# Designing a minibinder for a CENP-V/GFA domain protein

The target is a CENP-V/GFA domain-containing protein from leotiomyceta.

Target sequence: MPSSSCLCGSNLISYTGTPTLKFRCHCTDERKLTGAAFALNVLWPSTTLSVVSGALKVWGKDVENGNTISNHSCGECGSLLYRTSTGYPGMMVLKAGCMDDGVEATKEFVPEVEIYTRSRAPWVPAVEGSVQEWAGFGSGAEGVAQK

Starting binder: MDERRSRRRSVRFRLALLRYMLEVAPDMDDDDAAYLIRLMGQARALDGDEDYRVFVFRLREFVARKRRRRRQ

Modelled complex:
Amino acid sequence: MPSSSCLCGSNLISYTGTPTLKFRCHCTDERKLTGAAFALNVLWPSTTLSVVSGALKVWGKDVENGNTISNHSCGECGSLLYRTSTGYPGMMVLKAGCMDDGVEATKEFVPEVEIYTRSRAPWVPAVEGSVQEWAGFGSGAEGVAQK
Amino acid sequence: MDERRSRRRSVRFRLALLRYMLEVAPDMDDDDAAYLIRLMGQARALDGDEDYRVFVFRLREFVARKRRRRRQ
């Protein structure tokens, strides 16, 4: 059974089936949360994931569209395991970096989409074949909203 | 043959559904959310123009039904 865990191992999530969407997010909130140039995300129906063990610390942030995005991380080691949003009820955004089968797991989770490309670090090339979204899901590749 | 175009269309439908879900989230009940999530899963298997036409019709039907319920 595929799983994700925090660095110290006290929190374990199992998952099955096919994810709804595999995506890379370039937004600055995700960069602060992960300490990386982008976040590598997999969107799952919450019914396909099970928090098997441990307890997560939850921290929520209100965003511009009126929704709250909650960050579910290990209270001991700080690993960010998944995010939820009131704008996407019934879904969880799993951080692919927490997947336990490292290299093999990442072969399955090639991003289909990149979002918030307006914040892309200029040295990070697009994933070949992926859809590019200037801002959130469905925003399109152009910077129309920026202008 | 047209697998790349079909794959992009599947991704774009899932993105459109996610955008719609975000727009209607305040008025969504658990059954609405479950239906839209199921529809996104089905979108991964869409093939050919007829499948996409049926899919678009189902979404439009859901939107129309949701608008009628808001008026009550």
């Amino acid at each position: 059974m595929p799983s994700s865990s925090c660095l110290c191992g006290s929190n374990l999530i199992s998952y099955t089936g096919t994810p709804t969407l595999k995506f890379r997010c370039h937004c600055t909130d995700e960069r602060k949360l992960t300490g990386a140039a982008f976040a590598l995300n997999v969107l799952w129906p919450s019914t396909t994931l099970s928090v098997v063990s441990g307890a997560l610390k939850v921290w929520g942030k209100d965003v511009e569209n009126g929704n709250t995005i909650s960050n579910h991380s290990c209270g001991e080691c700080g690993s960010l395991l998944y995010r939820t949003s009131t704008g996407y009820p019934g879904m969880m955004v799993l951080k692919a970096g927490c997947m336990d089968d490292g290299v093999e797991a990442t072969k399955e989770f090639v991003p289909e989409v990149e979002i918030y490309t307006r914040s892309r670090a200029p040295w990070v090339p697009a994933v070949e074949g992926s859809v590019q979204e200037w801002a959130g899901f469905g925003s399109g590749a152009e910077g129309v909203a920026q202008k | 043959m047209d697998e790349r175009r079909s794959r992009r269309r599947s991704v774009r439908f899932r993105l459109a559904l996610l955008r719609y879900m975000l727009e209607v989230a305040p008025d969504m009940d658990d059954d609405d959310a479950a239906y839209l999530i199921r529809l996104m899963g089905q979108a991964r298997a869409l093939d050919g123009d007829e499948d996409y036409r049926v899919f678009v019709f189902r979404l439009r039907e859901f939107v129309a039904r949701k608008r009628r319920r808001r008026r009550q």

All structures and binding outcomes here are computer predictions, not measurements.

## The face of helix 1 and its surroundings

Trial 1: What does A25Q do to the starting design, the initial baseline?

Prediction: Binding is weaker. Glutamine still lies against target G87, but binder M21 loses target P89. A longer side chain may fit poorly so close to the target's backbone.

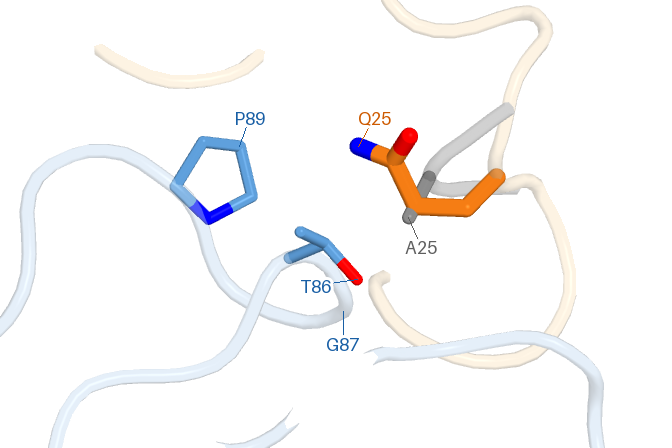
A25Q beside target T86, G87 and P89, with the old side chain gray, the new one orange and target residues blue. Here and below, any dashes link polar atoms that lie close in one sampled model; the text goes by what most predictions agree on, which may be fewer bonds.

Trial 2: How do L15E, L18F, R19K and A25L fare together?

Prediction: The variant ranks far worse, and its placement is too uncertain to read contacts from. In the baseline, binder L15 touches target V113, E133 and F137, while L18 meets target L43, Y88 and F137. Putting a charge into this largely oily patch could be costly, but no swap is isolated.

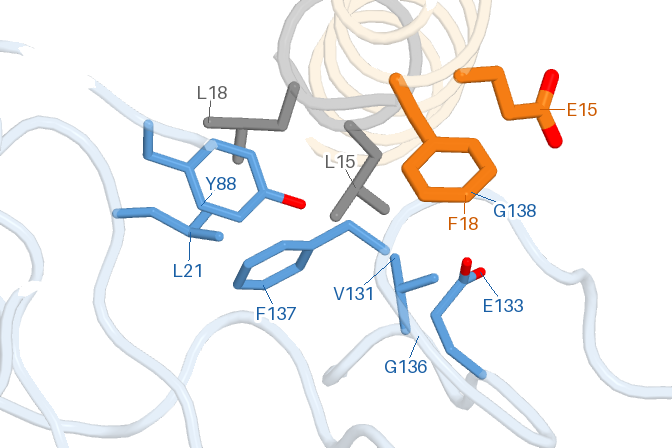
L15E and L18F laid onto the baseline's pose, near target Y88, E133 and F137.

Trial 3: What comes of R14S, L18M, L22R and M40D?

Prediction: Binding is essentially unchanged, and the baseline stays. S14 gives up a hydrogen bond to target T20's backbone and a salt bridge with E112, touching L21 instead. R22 loses target G87 and D40 loses M91, while flexible M18 gains M91. Gains and losses may cancel.

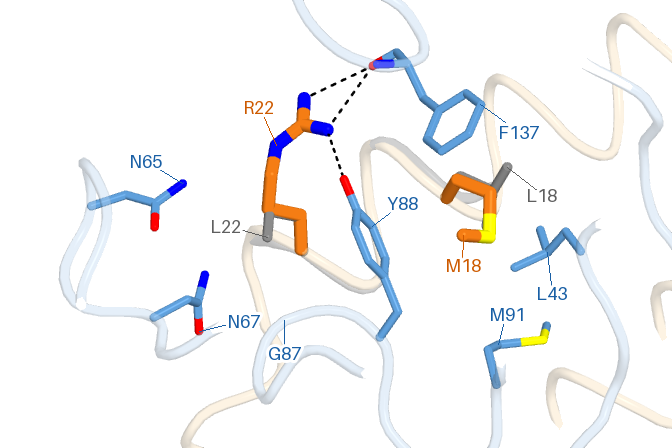
L18M and L22R near target L43, G87, Y88, M91 and F137.

Trial 4: Does V11I make a difference?

Prediction: It ranks about level and is not kept. Isoleucine touches target E112 and V131 as valine does, so its extra carbon seems to add little. Binder R12 slips off target V131.

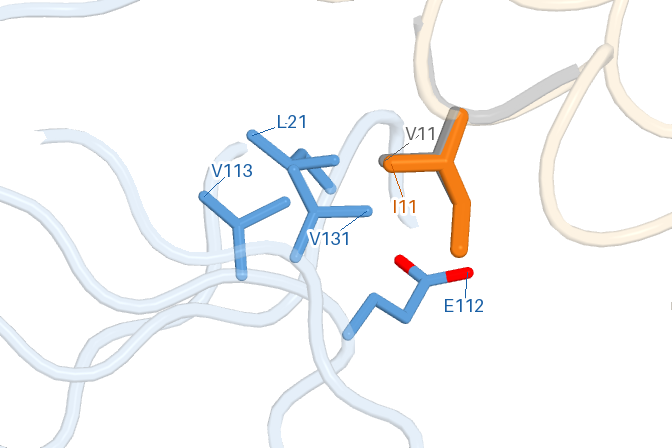
V11I near target E112, V113 and V131.

Trial 5: What about R12I?

Prediction: The swap is expected neither to help nor to hurt, so it is dropped. Arginine rests against target V131, whereas isoleucine only grazes it, suggesting that this contact matters little.

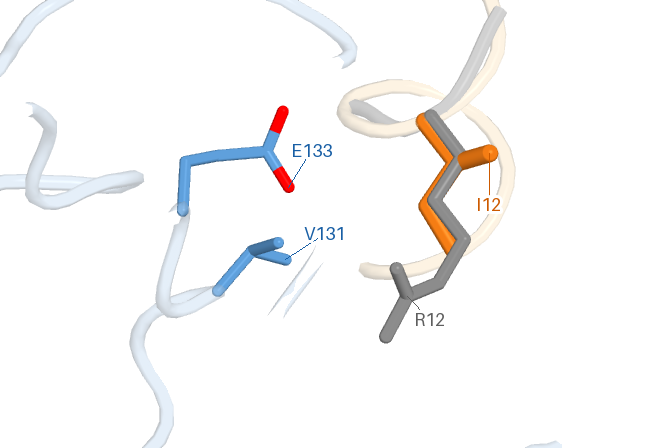
R12I near target V131 and E133.

## Helices 1 and 2 and the connecting loop

Trial 6: What happens with V11I, L22H, M28L and A33I?

Prediction: Binding is stronger, and this becomes the baseline. H22 keeps leucine's contacts with target G87 and Y88 while adding hydrogen bonds to N65 and N67. In the loop, L28 lets go of target P89, but I33 on helix 2 settles against that proline, which alanine only brushes. I11 keeps its partners. H22 and I33 are plausible contributors, though neither is tested alone.

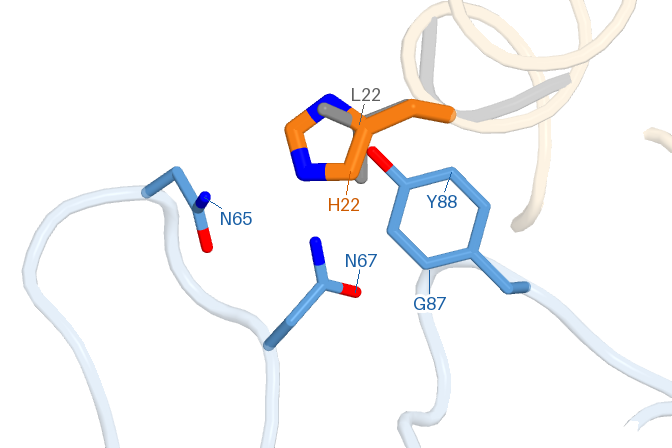
L22H among target N65, N67, G87 and Y88.

Trial 7: How does the binder take R12H, R14Q, L15P and I37F?

Prediction: It is expected to be a much weaker binder, and no reliable arrangement emerges. Proline may disrupt helix 1, and phenylalanine may crowd the spot where I37 meets target P45, G90 and M91. The swaps' effects cannot be separated.

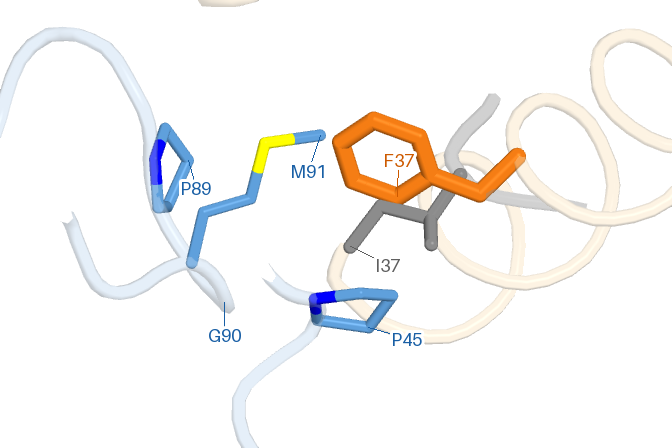
I37F laid onto the baseline's pose, near target P45, G90 and M91.

Trial 8: What does Q42E do on helix 2?

Prediction: The design ranks better and becomes the baseline. Neither side chain makes lasting contact with the target, and binder M21 loses target Y88, so the contacts do not explain the gain. Glutamate might favorably offset charge in this arginine-rich binder.

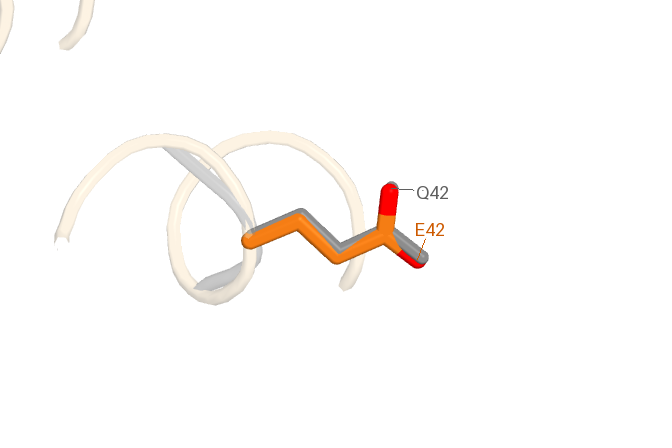
Q42E, with no target residue close enough to draw.

## The middle of helix 1

Trial 9: Does R19K change anything?

Prediction: Binding stays about the same, and the baseline stands. Lysine still touches target G138 but lacks arginine's hydrogen bond to its backbone, so that bond appears dispensable.

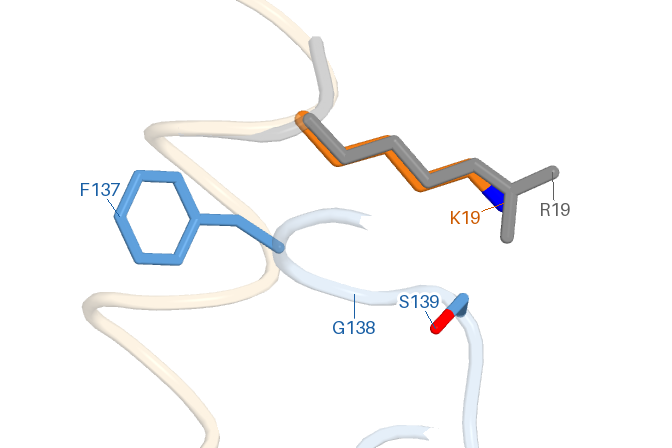
R19K beside target F137, G138 and S139.

Trial 10: What follows from R8M, R14Y, L18F and R19N?

Prediction: Together they are expected to hurt. M8 gains a firmer hold on target V131 and reaches V144. Y14 loses the bonds to target T20 and E112, though binder R7 takes them over. F18 loses target M91, and the shorter N19 hardly reaches G138. The bulky rings may disturb the fit, but the blame cannot be assigned.

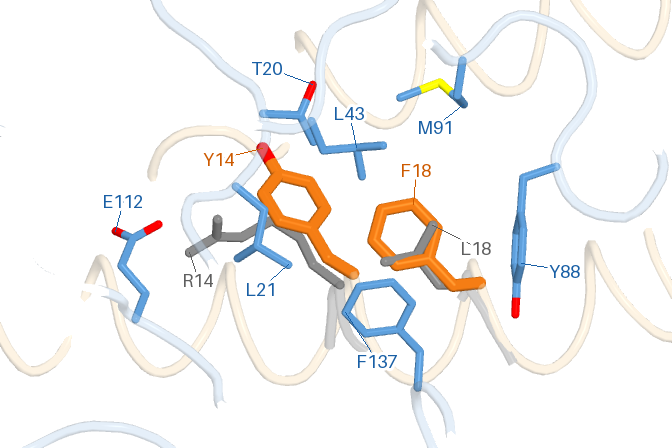
L18F and R14Y near target T20, L43, Y88, M91 and E112.

Trial 11: How does M21N fare?

Prediction: Binding is much weaker. Methionine nestles against target P89 and M91, whereas asparagine only skims them. This nonpolar surface probably needs a longer, hydrophobic partner.

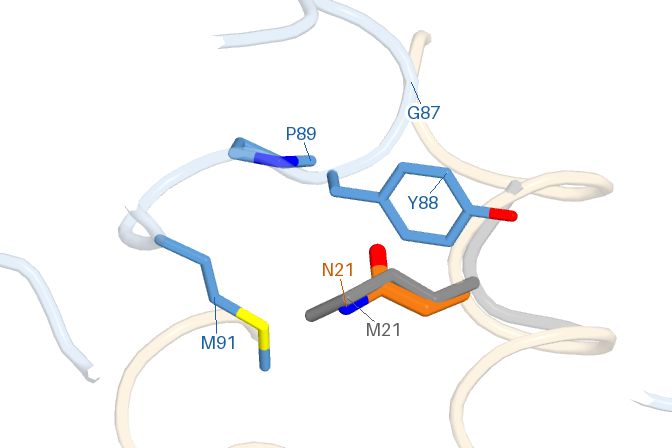
M21N near target G87, Y88, P89 and M91.

Trial 12: What is the effect of L15F?

Prediction: The design ranks far worse. Phenylalanine keeps leucine's partners and adds target L21 and G138. Binder H22 gains a backbone hydrogen bond with target G87, while R19 loses its bond to G138. The ring may shift the helix, so more contact need not mean a better fit.

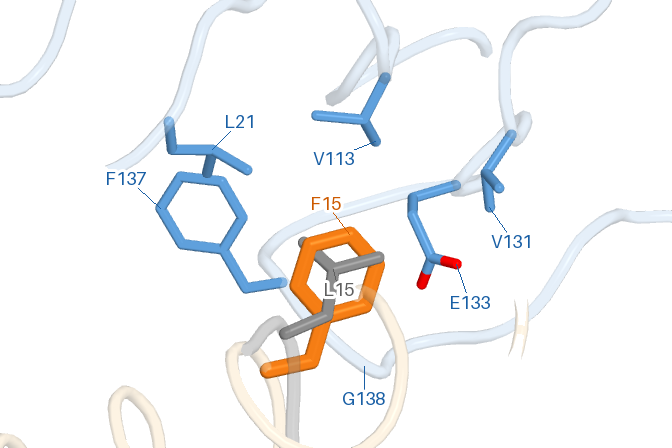
L15F among target L21, V113, E133, F137 and G138.

Trial 13: And R14W?

Prediction: This swap is expected to hurt greatly. Tryptophan lies against target T20, L21 and M91, and binder R7 assumes the bonds to T20 and E112. Meanwhile, binder I11 loses target V131, L15 loses E133 and L18 loses M91. Since serine is tolerated here in trial 3, albeit alongside other swaps, bulk seems a likelier cause than the lost bonds alone.

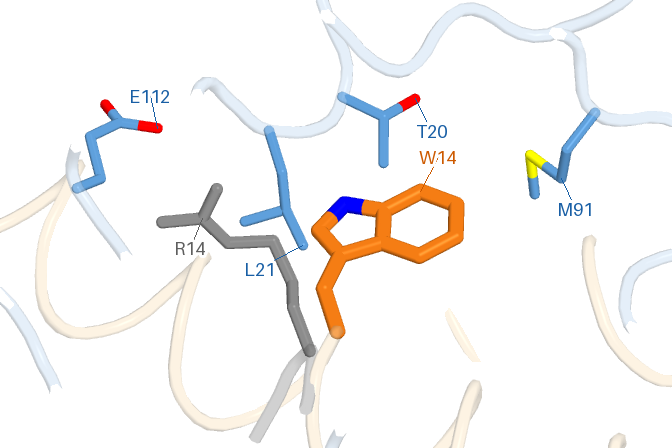
R14W near target T20, L21, M91 and E112.

## The interface's margins and the helix behind it

Trial 14: What do R7K, R14Q, I37E and R44A do together?

Prediction: The result is expected to be a far weaker binder. K7 loses a faint contact with target G129, and Q14 forfeits the bonds to T20 and E112, although binder R9 now pairs with E112. E37 retreats from target P45, G90 and M91, and A44 cannot make arginine's hydrogen bond to P19's backbone. Helix 2 probably loses much of its grip, but no single swap can be blamed.

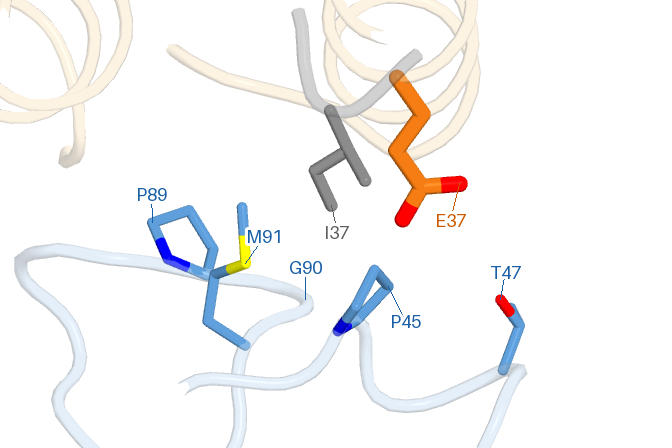
I37E near target P45, T47, G90 and M91.

Trial 15: Does V56M, on helix 3, matter?

Prediction: The ranking hardly moves, and the swap is not kept. Neither side chain engages the target, which probably explains the indifference.

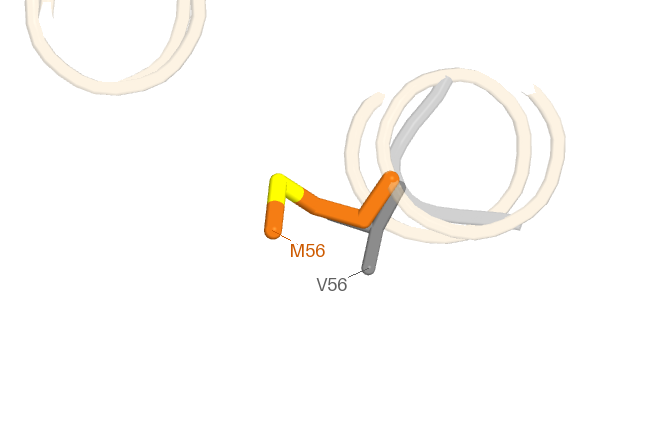
V56M, with no target residue close enough to draw.

Trial 16: What does I11Y do on helix 1?

Prediction: Binding is far weaker. Tyrosine leaves target E112, keeps V131, reaches L21 and V113, and hydrogen-bonds to E133. However, binder L15 loses target V113 and E133, and R19 loses its bond to G138. The ring appears to displace L15 from its site.

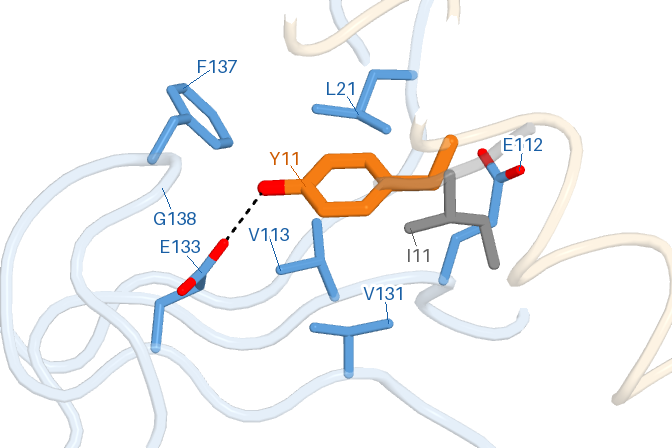
I11Y near target L21, E112, V113, V131 and E133.

## The interface as a whole

The best design comes from trial 8 and carries V11I, L22H, M28L, A33I and Q42E. It ranks far better than the start, with a confidently predicted interface.

Final binder: MDERRSRRRSIRFRLALLRYMHEVAPDLDDDDIAYLIRLMGEARALDGDEDYRVFVFRLREFVARKRRRRRQ

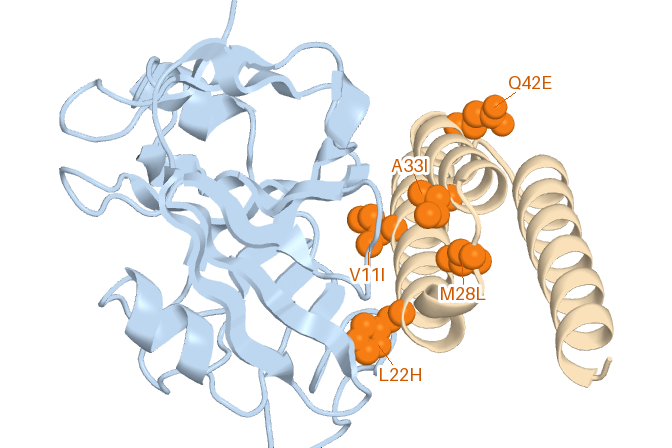
The final complex, with the target pale blue, the binder pale orange and side chains that differ from the start as orange spheres.

The predictions favor moderately sized hydrophobic side chains along the binder's helix 1: valine or isoleucine at 11 against target V131, leucine at 15 against V113 and F137, leucine or perhaps methionine at 18 against L43 and Y88, and methionine at 21 against P89 and M91. On helix 2, I33 and I37 cover target P89, P45 and M91, though neither is tested alone.

Around this core, the favored design has a small alanine at 25 beside target G87, H22 bonding to target N67, R14 bonding to T20 and E112, and R44 reaching P19's backbone. Away from the target, glutamate is preferred to glutamine at 42. Positions 12 and 56 tolerate the swaps tried, and 19 accepts lysine.

The predictions argue against large rings at binder positions 11, 14 and 15, asparagine at 21 and glutamine at 25. Combined swaps also cast suspicion on proline at 15 and acidic side chains at 15 or 37.